The target is MLP-like protein 328 (MLP328) from Arabidopsis thaliana. Its binding site is a surface of β-strands bordered by helices and loops, and the binder is an antibody Fv.

Target sequence: MATSGTYVTEVPLKGSAEKHYKRWRSENHLFPDAIGHHIQGVTIHDGEWDSHGAIKIWNYTCDGKPEVFKERREIDDENMAVTFRGLEGHVMEQLKVYDVIFQFIQKSPDDIICKITMIWEKQNDDMPEPSNYMKFVKSLAADMDDHVLKA

Starting design: VH: EVQLVQSGAEVKKPGSSVKVSCKASGGTFSSYAIGWVRQAPGQGLEWMGGIIPIFGTADYAQKFQGRVTITADESTTTAYMELSGLTSDDTAVYYCARQGDYWYGMDVWGQGTTVTVSS VL: EIVLTQSPDFQSVTPKEKVTITCRASQSIGSSLHWYQQKPDQPPKLLIKYASQSFSGVPSRFSGSGSGTDFTLTINGLEAEDAGTYYCHQSSSLPYTFGPGTKVDIK

A model of the two together, with the target as the first chain:
């Protein structure tokens, strides 16, 4: 028997929603330089850095453990949202569905919110809920903030 | 500490296949990429393909697509590379290498396996 | 597929002088560029990872710089044991690729 759910959180960020969106949508190659203690690398498997439907491999450290993740992204420019759909990786041994949506929303000239939606389903009832992965992706958005402002 | 130990040298006839093993010890096998790199005599390094064991599928350089098969067995912590349709141009040293603690450099290399293709 | 080129193909250098090797990528690879040293009959050894980060145990005379498409390996004060061939390698996009190599000899 499987258990599923949706986590939603909002991360307050500074500056331009378009610049933040561009970083997550098109500039993942800058992540290791910007937040290297979280993301050690990103590799294009299929497509280009800015392609809808591109497949990318992420190497990251979560809770002190090195992990790897393969995703296919969906780009929604109208809503400034990018969805990372989980294909393979350590997280997929815990979850059979793992989709993370990052949406960037301009609140005022200098203030934005990154709305993070995580849609998930456990592999089985014995697996934990992915609250650690939600904490992790929330920290990515927060820590990327300063680096987008400098660009 | 991670070490990679490869199978021994081989002499092969044109048209045959060779399968080289790469036994990993130390570290976590499932999350590190194992790449296969060859070097013909007097030539540079050539990436053939690689595998991340937890994914179970491999990626290949276009030049070798269709001739190379890369696999991994987590239970024995061993990766394999099989190259078919051998010609004299395939005479080379074949290395396996792991992309290590920082994921992007090949920090641990096997000792190399010499494959000689001659009639 | 990302093509890496290296310059020069070959250098013969007086001991204690500076060696500069460049690597250029056919498209931006951020900092996903690594440098290896290979001596005859040995596997390559990682020197510099991620454009500028020294690997454990690498002498301080080795340094790397660059990002995007243009990268440099510098040996500041060449020593006899540094003779060998140096390769750049990109991990930004599959398939991974190597540069053609730069051979460094002691004059």
């Amino acid at each position: 028997m499987a258990t599923s759910g949706t986590y939603v959180t909002e991360v307050p960020l500074k500056g331009s929603a378009e610049k933040h969106y561009k970083r997550w949508r098109s500039e993942n190659h800058l992540f290791p330089d910007a937040i290297g203690h979280h993301i050690q690398g990103v590799t294009i498997h299929d497509g280009e850095w800015d392609s809808h439907g591109a497949i990318k491999i992420w190497n990251y450290t979560c809770d002190g453990k090195p992990e790897v993740f393969k995703e296919r992204r969906e780009i929604d420019d109208e809503n400034m949202a990018v969805t990372f759909r989980g294909l393979e990786g350590h997280v997929m041994e815990q979850l059979k569905v793992y989709d993370v949506i990052f949406q960037f929303i301009q609140k005022s000239p200098d203030d934005i919110i990154c709305k993070i939606t995580m849609i998930w389903e456990k592999q089985n009832d014995d697996m934990p809920e992915p609250s650690n992965y939600m904490k992790f992706v929330k920290s990515l958005a927060a820590d990327m903030d300063d680096h987008v402002l400098k660009a | 500490e991670v070490q990679l130990v490869q199978s021994g040298a081989e002499v092969k006839k044109p048209g045959s296949s060779v399968k080289v093993s790469c036994k990993a010890s130390g570290g976590t096998f499932s999350s590190y990429a194992i790449g296969w790199v060859r070097q013909a005599p007097g030539q540079g390094l050539e990436w053939m393909g690689g595998i991340i064991p937890i994914f179970g599928t491999a990626d290949y350089a276009q030049k070798f697509q269709g001739r190379v098969t890369i696999t991994a067995d987590e239970s024995t912590t061993t990766a394999y590379m099989e190259l078919s349709g051998l010609t004299s141009d395939d005479t080379a040293v074949y290395y396996c290498a792991r992309q290590g603690d920082y994921w992007y450099g090949m920090d641990v290399w096997g000792q190399g396996t010499t494959v000689t293709v001659s009639s | 597929e990302i093509v890496l080129t290296q310059s020069p193909d070959f250098q013969s250098v007086t001991p204690k002088e500076k060696v500069t090797i460049t690597c250029r990528a056919s498209q931006s690879i951020g900092s996903s560029l690594h440098w290896y040293q290979q001596k005859p009959d040995q596997p390559p050894k990682l020197l510099i990872k991620y454009a500028s980060q020294s690997f454990s145990g690498v002498p301080s005379r080795f340094s790397g710089s660059g990002s995007g498409t243009d990268f440099t390996l510098t040996i500041n004060g060449l020593e006899a044991e540094d003779a060998g061939t140096y390769y750049c390698h990109q991990s930004s996009s599959l398939p991974y690729t190597f540069g053609p190599g730069t051979k460094v000899d002691i004059k």

All structures and binding outcomes here are computed, reflecting how a model judges each interface, and none is measured. Binder residues are marked VH or VL, and unmarked residues belong to the target. Numbering runs sequentially along each chain. Each variant is built on and compared with the best design so far, called the reference.

## Variant 1

Q: VH Gln99 has no stable target contact, while VL Ser92 hydrogen-bonds to Ile44, backbone to backbone. Claim: VH Gln99→Glu/VL Ser92→Tyr gives a better predicted binder than the reference. Agree or disagree?

A: Disagree; predicted binding is far worse. No reliable pose emerges, so contacts cannot explain the loss or assign it to either replacement.

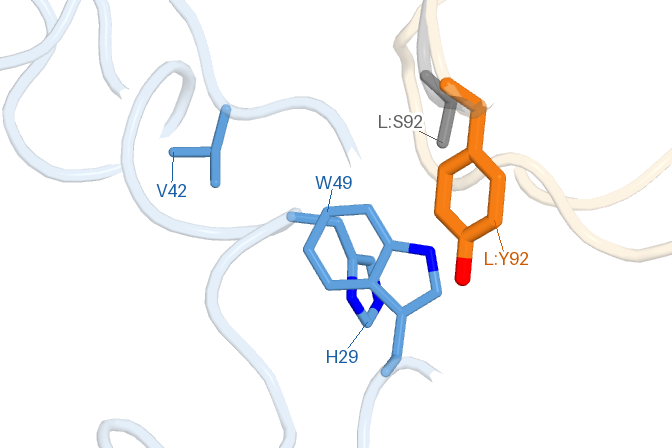
VL Ser92→Tyr is shown near His29, Val42 and Trp49, with the old side chain gray, the new one orange and target residues blue. Throughout, dashed lines are the polar contacts of just the one model drawn; the description keeps to bonds found in a majority of the models.

## Variant 2

Q: VH Tyr104 rests against Gln40 and Gly41, and hydrogen-bonds to Asn59 and the backbones of Gly41 and Val42. VH Gln99 has no regular partner. Does VH Gln99→Glu/VH Tyr104→Phe do anything to binding?

A: Yes, it is predicted to weaken it. VH Phe104 lies against Thr43 and Asn59 without the old hydrogen bonds, and VL Tyr96 loses its bond to Thr43. VH Glu99 makes no lasting contact, so the missing hydroxyl is a plausible, though unisolated, cause.

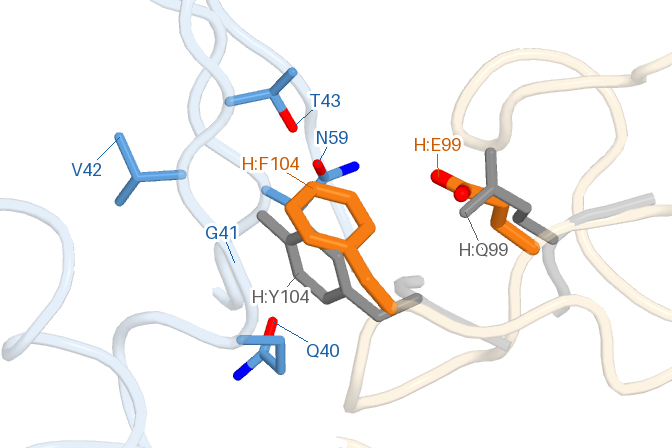
VH Tyr104→Phe/VH Gln99→Glu is shown with Gln40, Gly41, Val42, Thr43 and Asn59.

## Variant 3

Q: VH Ile54 sits against His90 and Glu93, while VH Gln99 does not engage the target. Is complex formation favoured or disfavoured by VH Ile54→Met/VH Gln99→Glu?

A: Favoured, in the prediction, and both replacements enter the reference. In CDR-H2, VH Met54 keeps both contacts and adds Val68 and Gly89, probably because its flexible, unbranched side chain reaches farther. VH Glu99 still has no partner, and VL Tyr96 again loses its bond to Thr43.

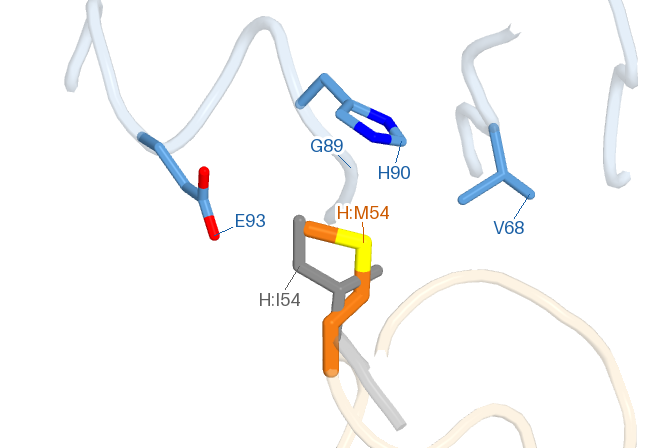
VH Ile54→Met is shown with Val68, Gly89, His90 and Glu93.

## Variant 4

Q: VH Ser31 grazes Val68 and His90, and VL Ser32 grazes Val42. Claim: VH Ser31→Thr/VL Ser32→Tyr improves on the reference. Agree or disagree?

A: Disagree; it is predicted to bind far worse. Both side chains grow, but the modelled complex is too uncertain to show whether crowding is responsible.

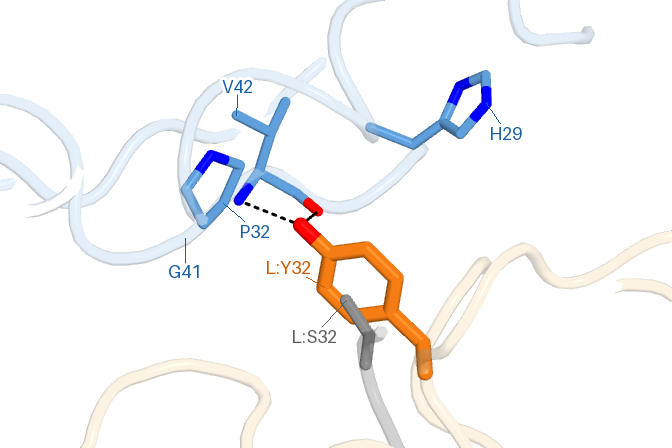
VL Ser32→Tyr is shown with His29, Pro32, Gly41 and Val42.

## Variant 5

Q: VH Met54 touches Val68, Gly89, His90 and Glu93. Does VH Met54→Phe affect binding at all?

A: Yes, it greatly weakens predicted binding, leaving no trustworthy pose. This replacement acts alone, so hydrophobicity appears insufficient here. A rigid ring may not fit where methionine can bend.

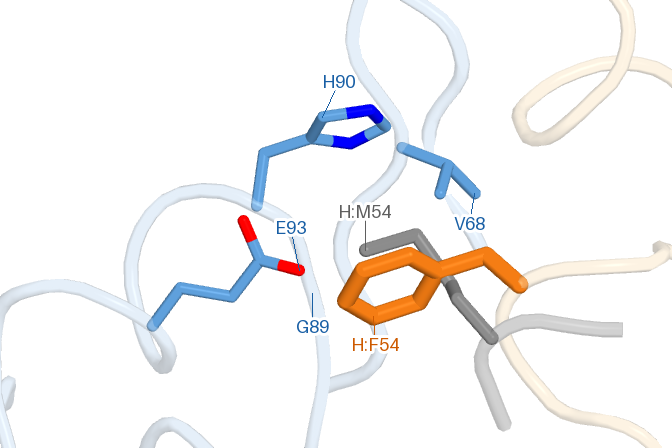
VH Met54→Phe is shown with Val68, Gly89, His90 and Glu93.

## Variant 6

Q: VH Met54 covers that same patch, and the backbone of VL Ser91 hydrogen-bonds to Thr43. Is complex formation favoured or disfavoured by VH Met54→Ile/VL Ser91→Tyr?

A: Disfavoured, as modelled. VH Ile54 gives up Val68 and Gly89, and VL Tyr91 only brushes Thr43. Elsewhere, VH Tyr32 meets Pro66, and VH Trp103 takes over Gln40 from VH Tyr104. Both the reduced packing and the lost hydrogen bond could contribute.

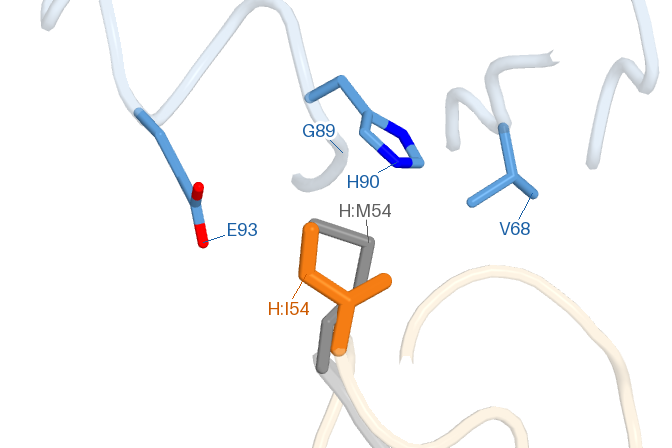
VH Met54→Ile is shown with Val68, Gly89, His90 and Glu93.

## Variant 7

Q: VH Met54 spans Val68, Gly89, His90 and Glu93, whereas VH Asp101 in CDR-H3 has no stable contact. Claim: VH Met54→Ile/VH Asp101→Tyr makes a better binder. Agree or disagree?

A: Disagree; computed binding is far worse. VH Tyr101 reaches Pro66, but VH Ile54 again keeps only His90 and Glu93. These contacts do not explain why the drop is so large.

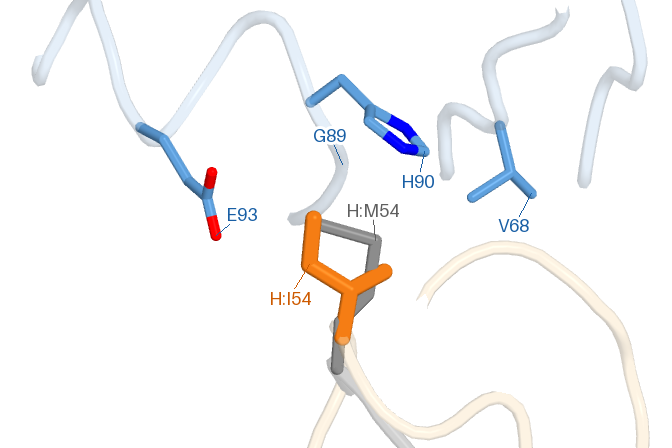
VH Met54→Ile appears beside Val68, Gly89, His90 and Glu93.

## Variant 8

Q: VH Ser30 and VH Gly35 lack lasting target contacts, and VL Ser93 skims Thr43 and Ile44. Does VH Ser30→Arg/VH Gly35→Ser/VL Ser93→Arg do anything to binding?

A: Yes, it strengthens predicted binding, and all three are carried forward. In CDR-H1, VH Arg30 forms a salt bridge with Glu93. In CDR-L3, VL Arg93 forms one with Glu48, lies along Ile44 and hydrogen-bonds to the Gly47 backbone. VH Ser35 finds no partner. Long, positive side chains reaching acidic residues probably explain the gain, though no replacement is tested alone.

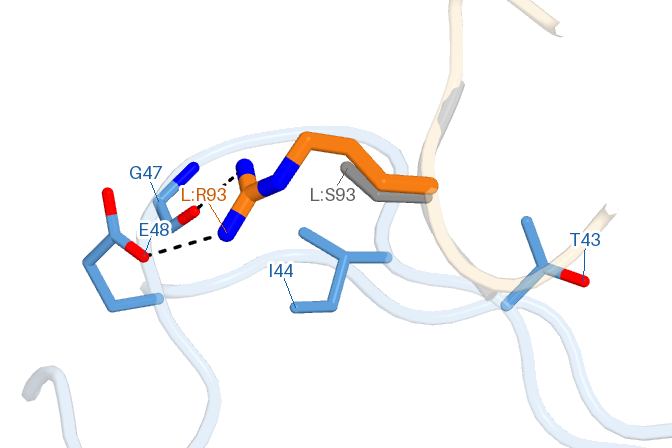
VL Ser93→Arg is shown with Thr43, Ile44, Gly47 and Glu48.

## Variant 9

Q: VH Met54 now touches Gly89, His90 and Glu93, while VH Gly50 and VL Ser32 have no consistent partners. Is complex formation favoured or disfavoured by VH Gly50→Trp/VH Met54→Ile/VL Ser32→Tyr?

A: It is predicted to be disfavoured. VH Trp50 brushes Thr43 and Ile57, VL Tyr32 hydrogen-bonds to the Val42 backbone, and other contacts form with His90, Phe69 and Asn59. However, VH Ile54 misses Gly89 and VL Ser31 loses its hydrogen bond to Asp33, which may outweigh those additions.

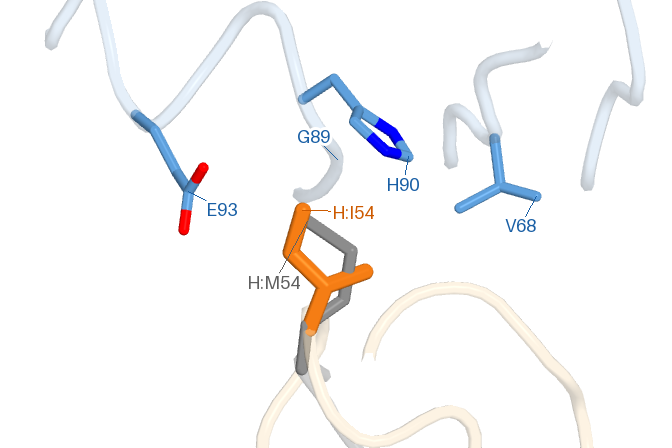
VH Met54→Ile is drawn among Val68, Gly89, His90 and Glu93.

## Variant 10

Q: VH Asp59 hydrogen-bonds to His45, VL Ser92 pairs with the Ile44 backbone, and VL Arg93 engages Ile44, Gly47 and Glu48. Claim: VH Asp59→Tyr/VL Ser92→Tyr/VL Arg93→Phe binds better than the reference. Agree or disagree?

A: Disagree; predicted binding is far worse, with no dependable pose to inspect. Phenylalanine cannot form the salt bridge, a likely cost. VL Ser92→Tyr is also suspect, having featured in variant 1.

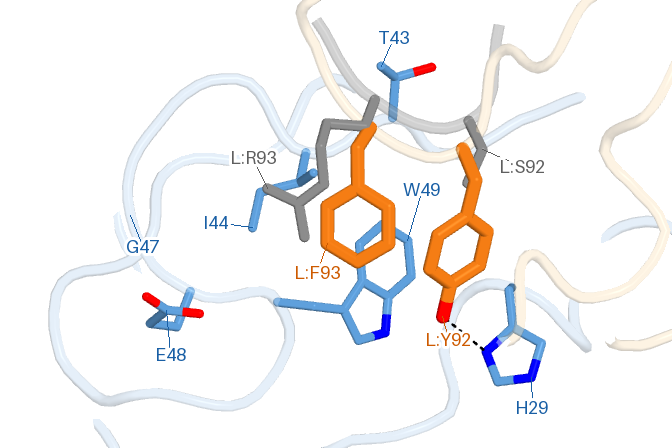
VL Ser92→Tyr/VL Arg93→Phe is shown with His29, Thr43, Ile44, Gly47, Glu48 and Trp49.

## Variant 11

Q: VH Ser31 lightly touches Val68 and His90, and VH Trp103 leans on Asn59. Does VH Ser31→Thr/VH Trp103→Arg change binding at all?

A: Yes, modelled binding weakens. VH Thr31 settles against His90, and VH Arg103 stays against Asn59 while hydrogen-bonding to it and Thr43. VH Asp101 gains Pro66, but VH Ile52 loses Val68. The new polar bonds may not repay the loss of a broad aromatic surface, although either replacement could be responsible.

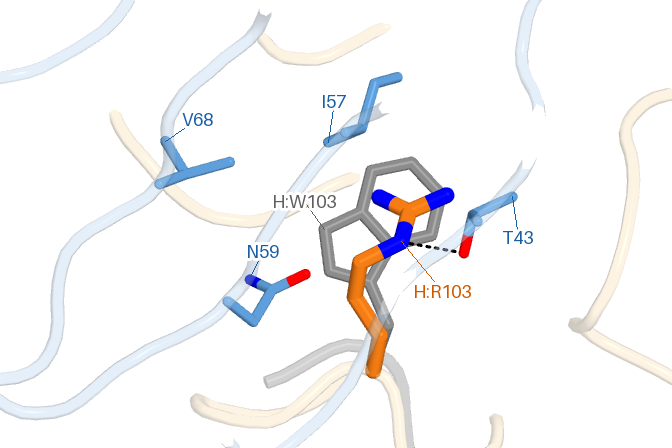
VH Trp103→Arg is shown with Thr43, Ile57, Asn59 and Val68.

## Variant 12

Q: VH Gly50 has no stable contact, and VH Tyr104 by now touches only Gln40. Is complex formation favoured or disfavoured by VH Gly50→Trp/VH Tyr104→Trp?

A: Favoured, as computed, and the pair joins the reference. VH Trp50 packs against Ile57, while VH Trp104 has no lasting target contact. Its neighbour VH Trp103 gains packing and a backbone hydrogen bond at Tyr60, and VL Leu94 meets Thr43. One new ring may fill space over a hydrophobic residue while the other reshapes CDR-H3, but their contributions cannot be separated.

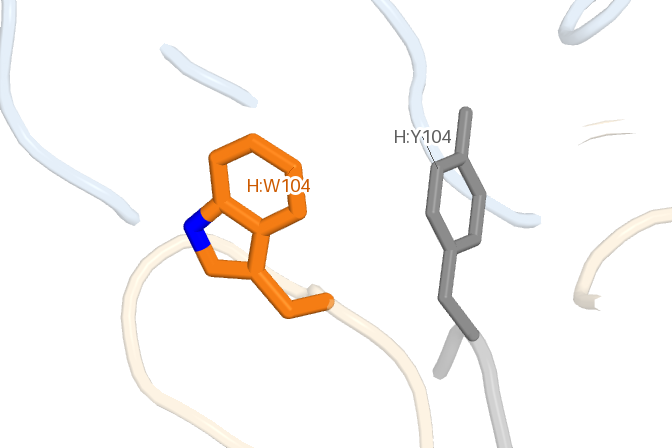
VH Tyr104→Trp is shown with the old binder laid onto the new pose and no target residue close enough to draw.

## Variant 13

Q: VH Phe55 rests on Val68, Lys70, Glu88 and Gly89, VH Tyr102 touches Pro66, and VL Ser31 hydrogen-bonds to Asp33. Claim: VH Phe55→Gln/VH Tyr102→Gln/VL Ser31→Arg is a better binder. Agree or disagree?

A: Disagree; it is expected to bind far worse, and its placement is uncertain. Exchanging two packing rings for polar amides plausibly removes nonpolar contact, though the arginine may also matter.

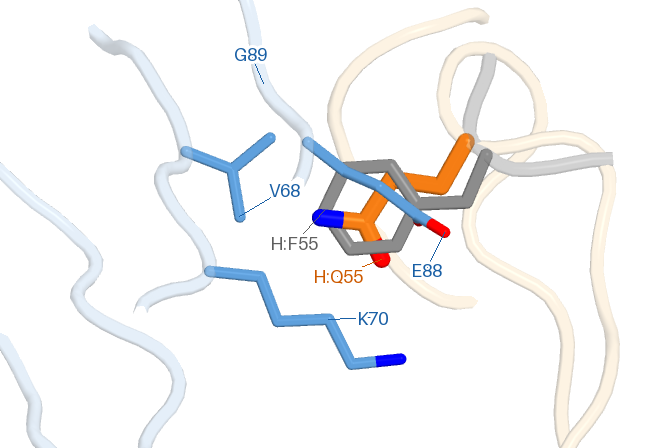
VH Phe55→Gln is shown with Val68, Lys70, Glu88 and Gly89.

## Variant 14

Q: VH Met54 lies against Gly89, His90 and Glu93. Does VH Met54→Ile alone do anything to binding?

A: Yes, it weakens predicted binding. VH Ile54 loses Gly89, and VH Trp103 lets go of Gln40 and Tyr60. New contacts elsewhere with His90, Ile57 and Asn59 do not compensate. This isolates methionine's advantage, which probably comes from its reach.

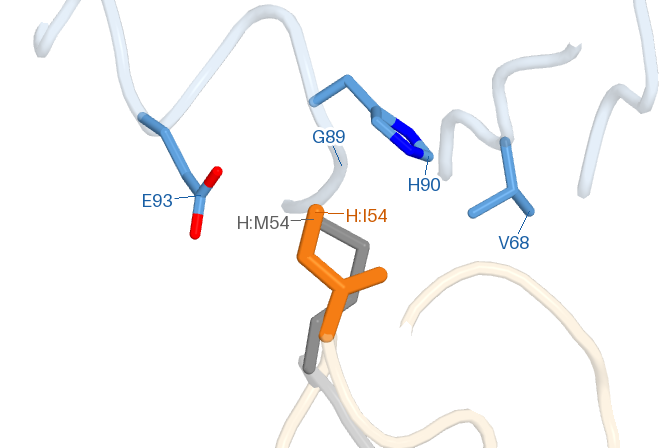
VH Met54→Ile is shown near Val68, Gly89, His90 and Glu93.

## Variant 15

Q: VH Gly27 has no regular partner, and VL Ser32 just reaches Val42. Is complex formation favoured or disfavoured by VH Gly27→Tyr/VL Ser32→Tyr?

A: Strongly disfavoured, in the prediction. VH Tyr27 finds no partner, while VL Tyr32 hydrogen-bonds to the Val42 backbone. Despite some gains elsewhere, VH Trp50 loses Ile57, VH Ile52 loses Val68 and VH Trp103 loses Gln40. The added bulk may shift how the Fv sits.

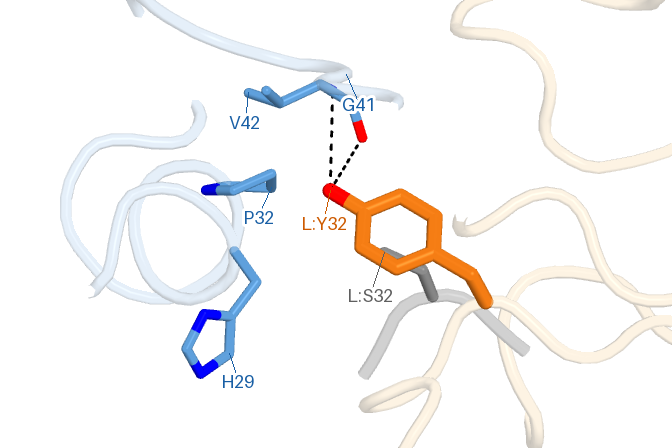
VL Ser32→Tyr appears beside His29, Pro32, Gly41 and Val42.

## The resulting design

The overall best is variant 12, predicted to bind far better than the start, with a confidently modelled interface. It carries VH Ser30→Arg/Gly35→Ser/Gly50→Trp/Ile54→Met/Gln99→Glu/Tyr104→Trp and VL Ser93→Arg.

Final sequence: VH: EVQLVQSGAEVKKPGSSVKVSCKASGGTFRSYAISWVRQAPGQGLEWMGWIIPMFGTADYAQKFQGRVTITADESTTTAYMELSGLTSDDTAVYYCAREGDYWWGMDVWGQGTTVTVSS VL: EIVLTQSPDFQSVTPKEKVTITCRASQSIGSSLHWYQQKPDQPPKLLIKYASQSFSGVPSRFSGSGSGTDFTLTINGLEAEDAGTYYCHQSSRLPYTFGPGTKVDIK

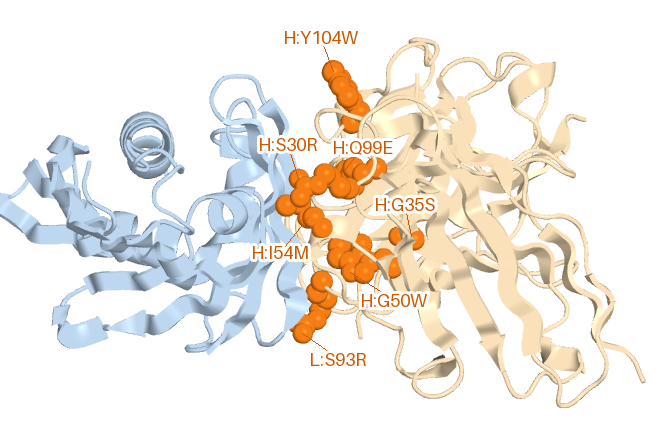
The whole final complex shows the target in pale blue and the binder in pale orange, with side chains that differ from the start as orange spheres.

## What this target wants

The predictions favour nonpolar packing from VH. The clearest preference is flexible methionine at VH 54, against Gly89, His90 and Glu93. Nearby, VH Trp50, VH Ile52 and VH Phe55 cover Ile57 and Val68, while aromatic VH Tyr102 and VH Trp103 cover the region around Pro66.

They also favour arginines at VH 30 and VL 93, facing Glu93 and Glu48, though these arrived together. Small VL Ser91 and VL Ser92, with VL Leu94, supply backbone hydrogen bonds along Thr43 and Ile44. Polar VH Asp59 and VL Ser31 bond to His45 and Asp33.

The predictions argue against isoleucine or phenylalanine at VH 54. Less directly, since the evidence comes from combined replacements, they discourage tyrosine at VL 32, VL 91 or VL 92, and removal of the rings at VH 55, VH 102 or VH 103.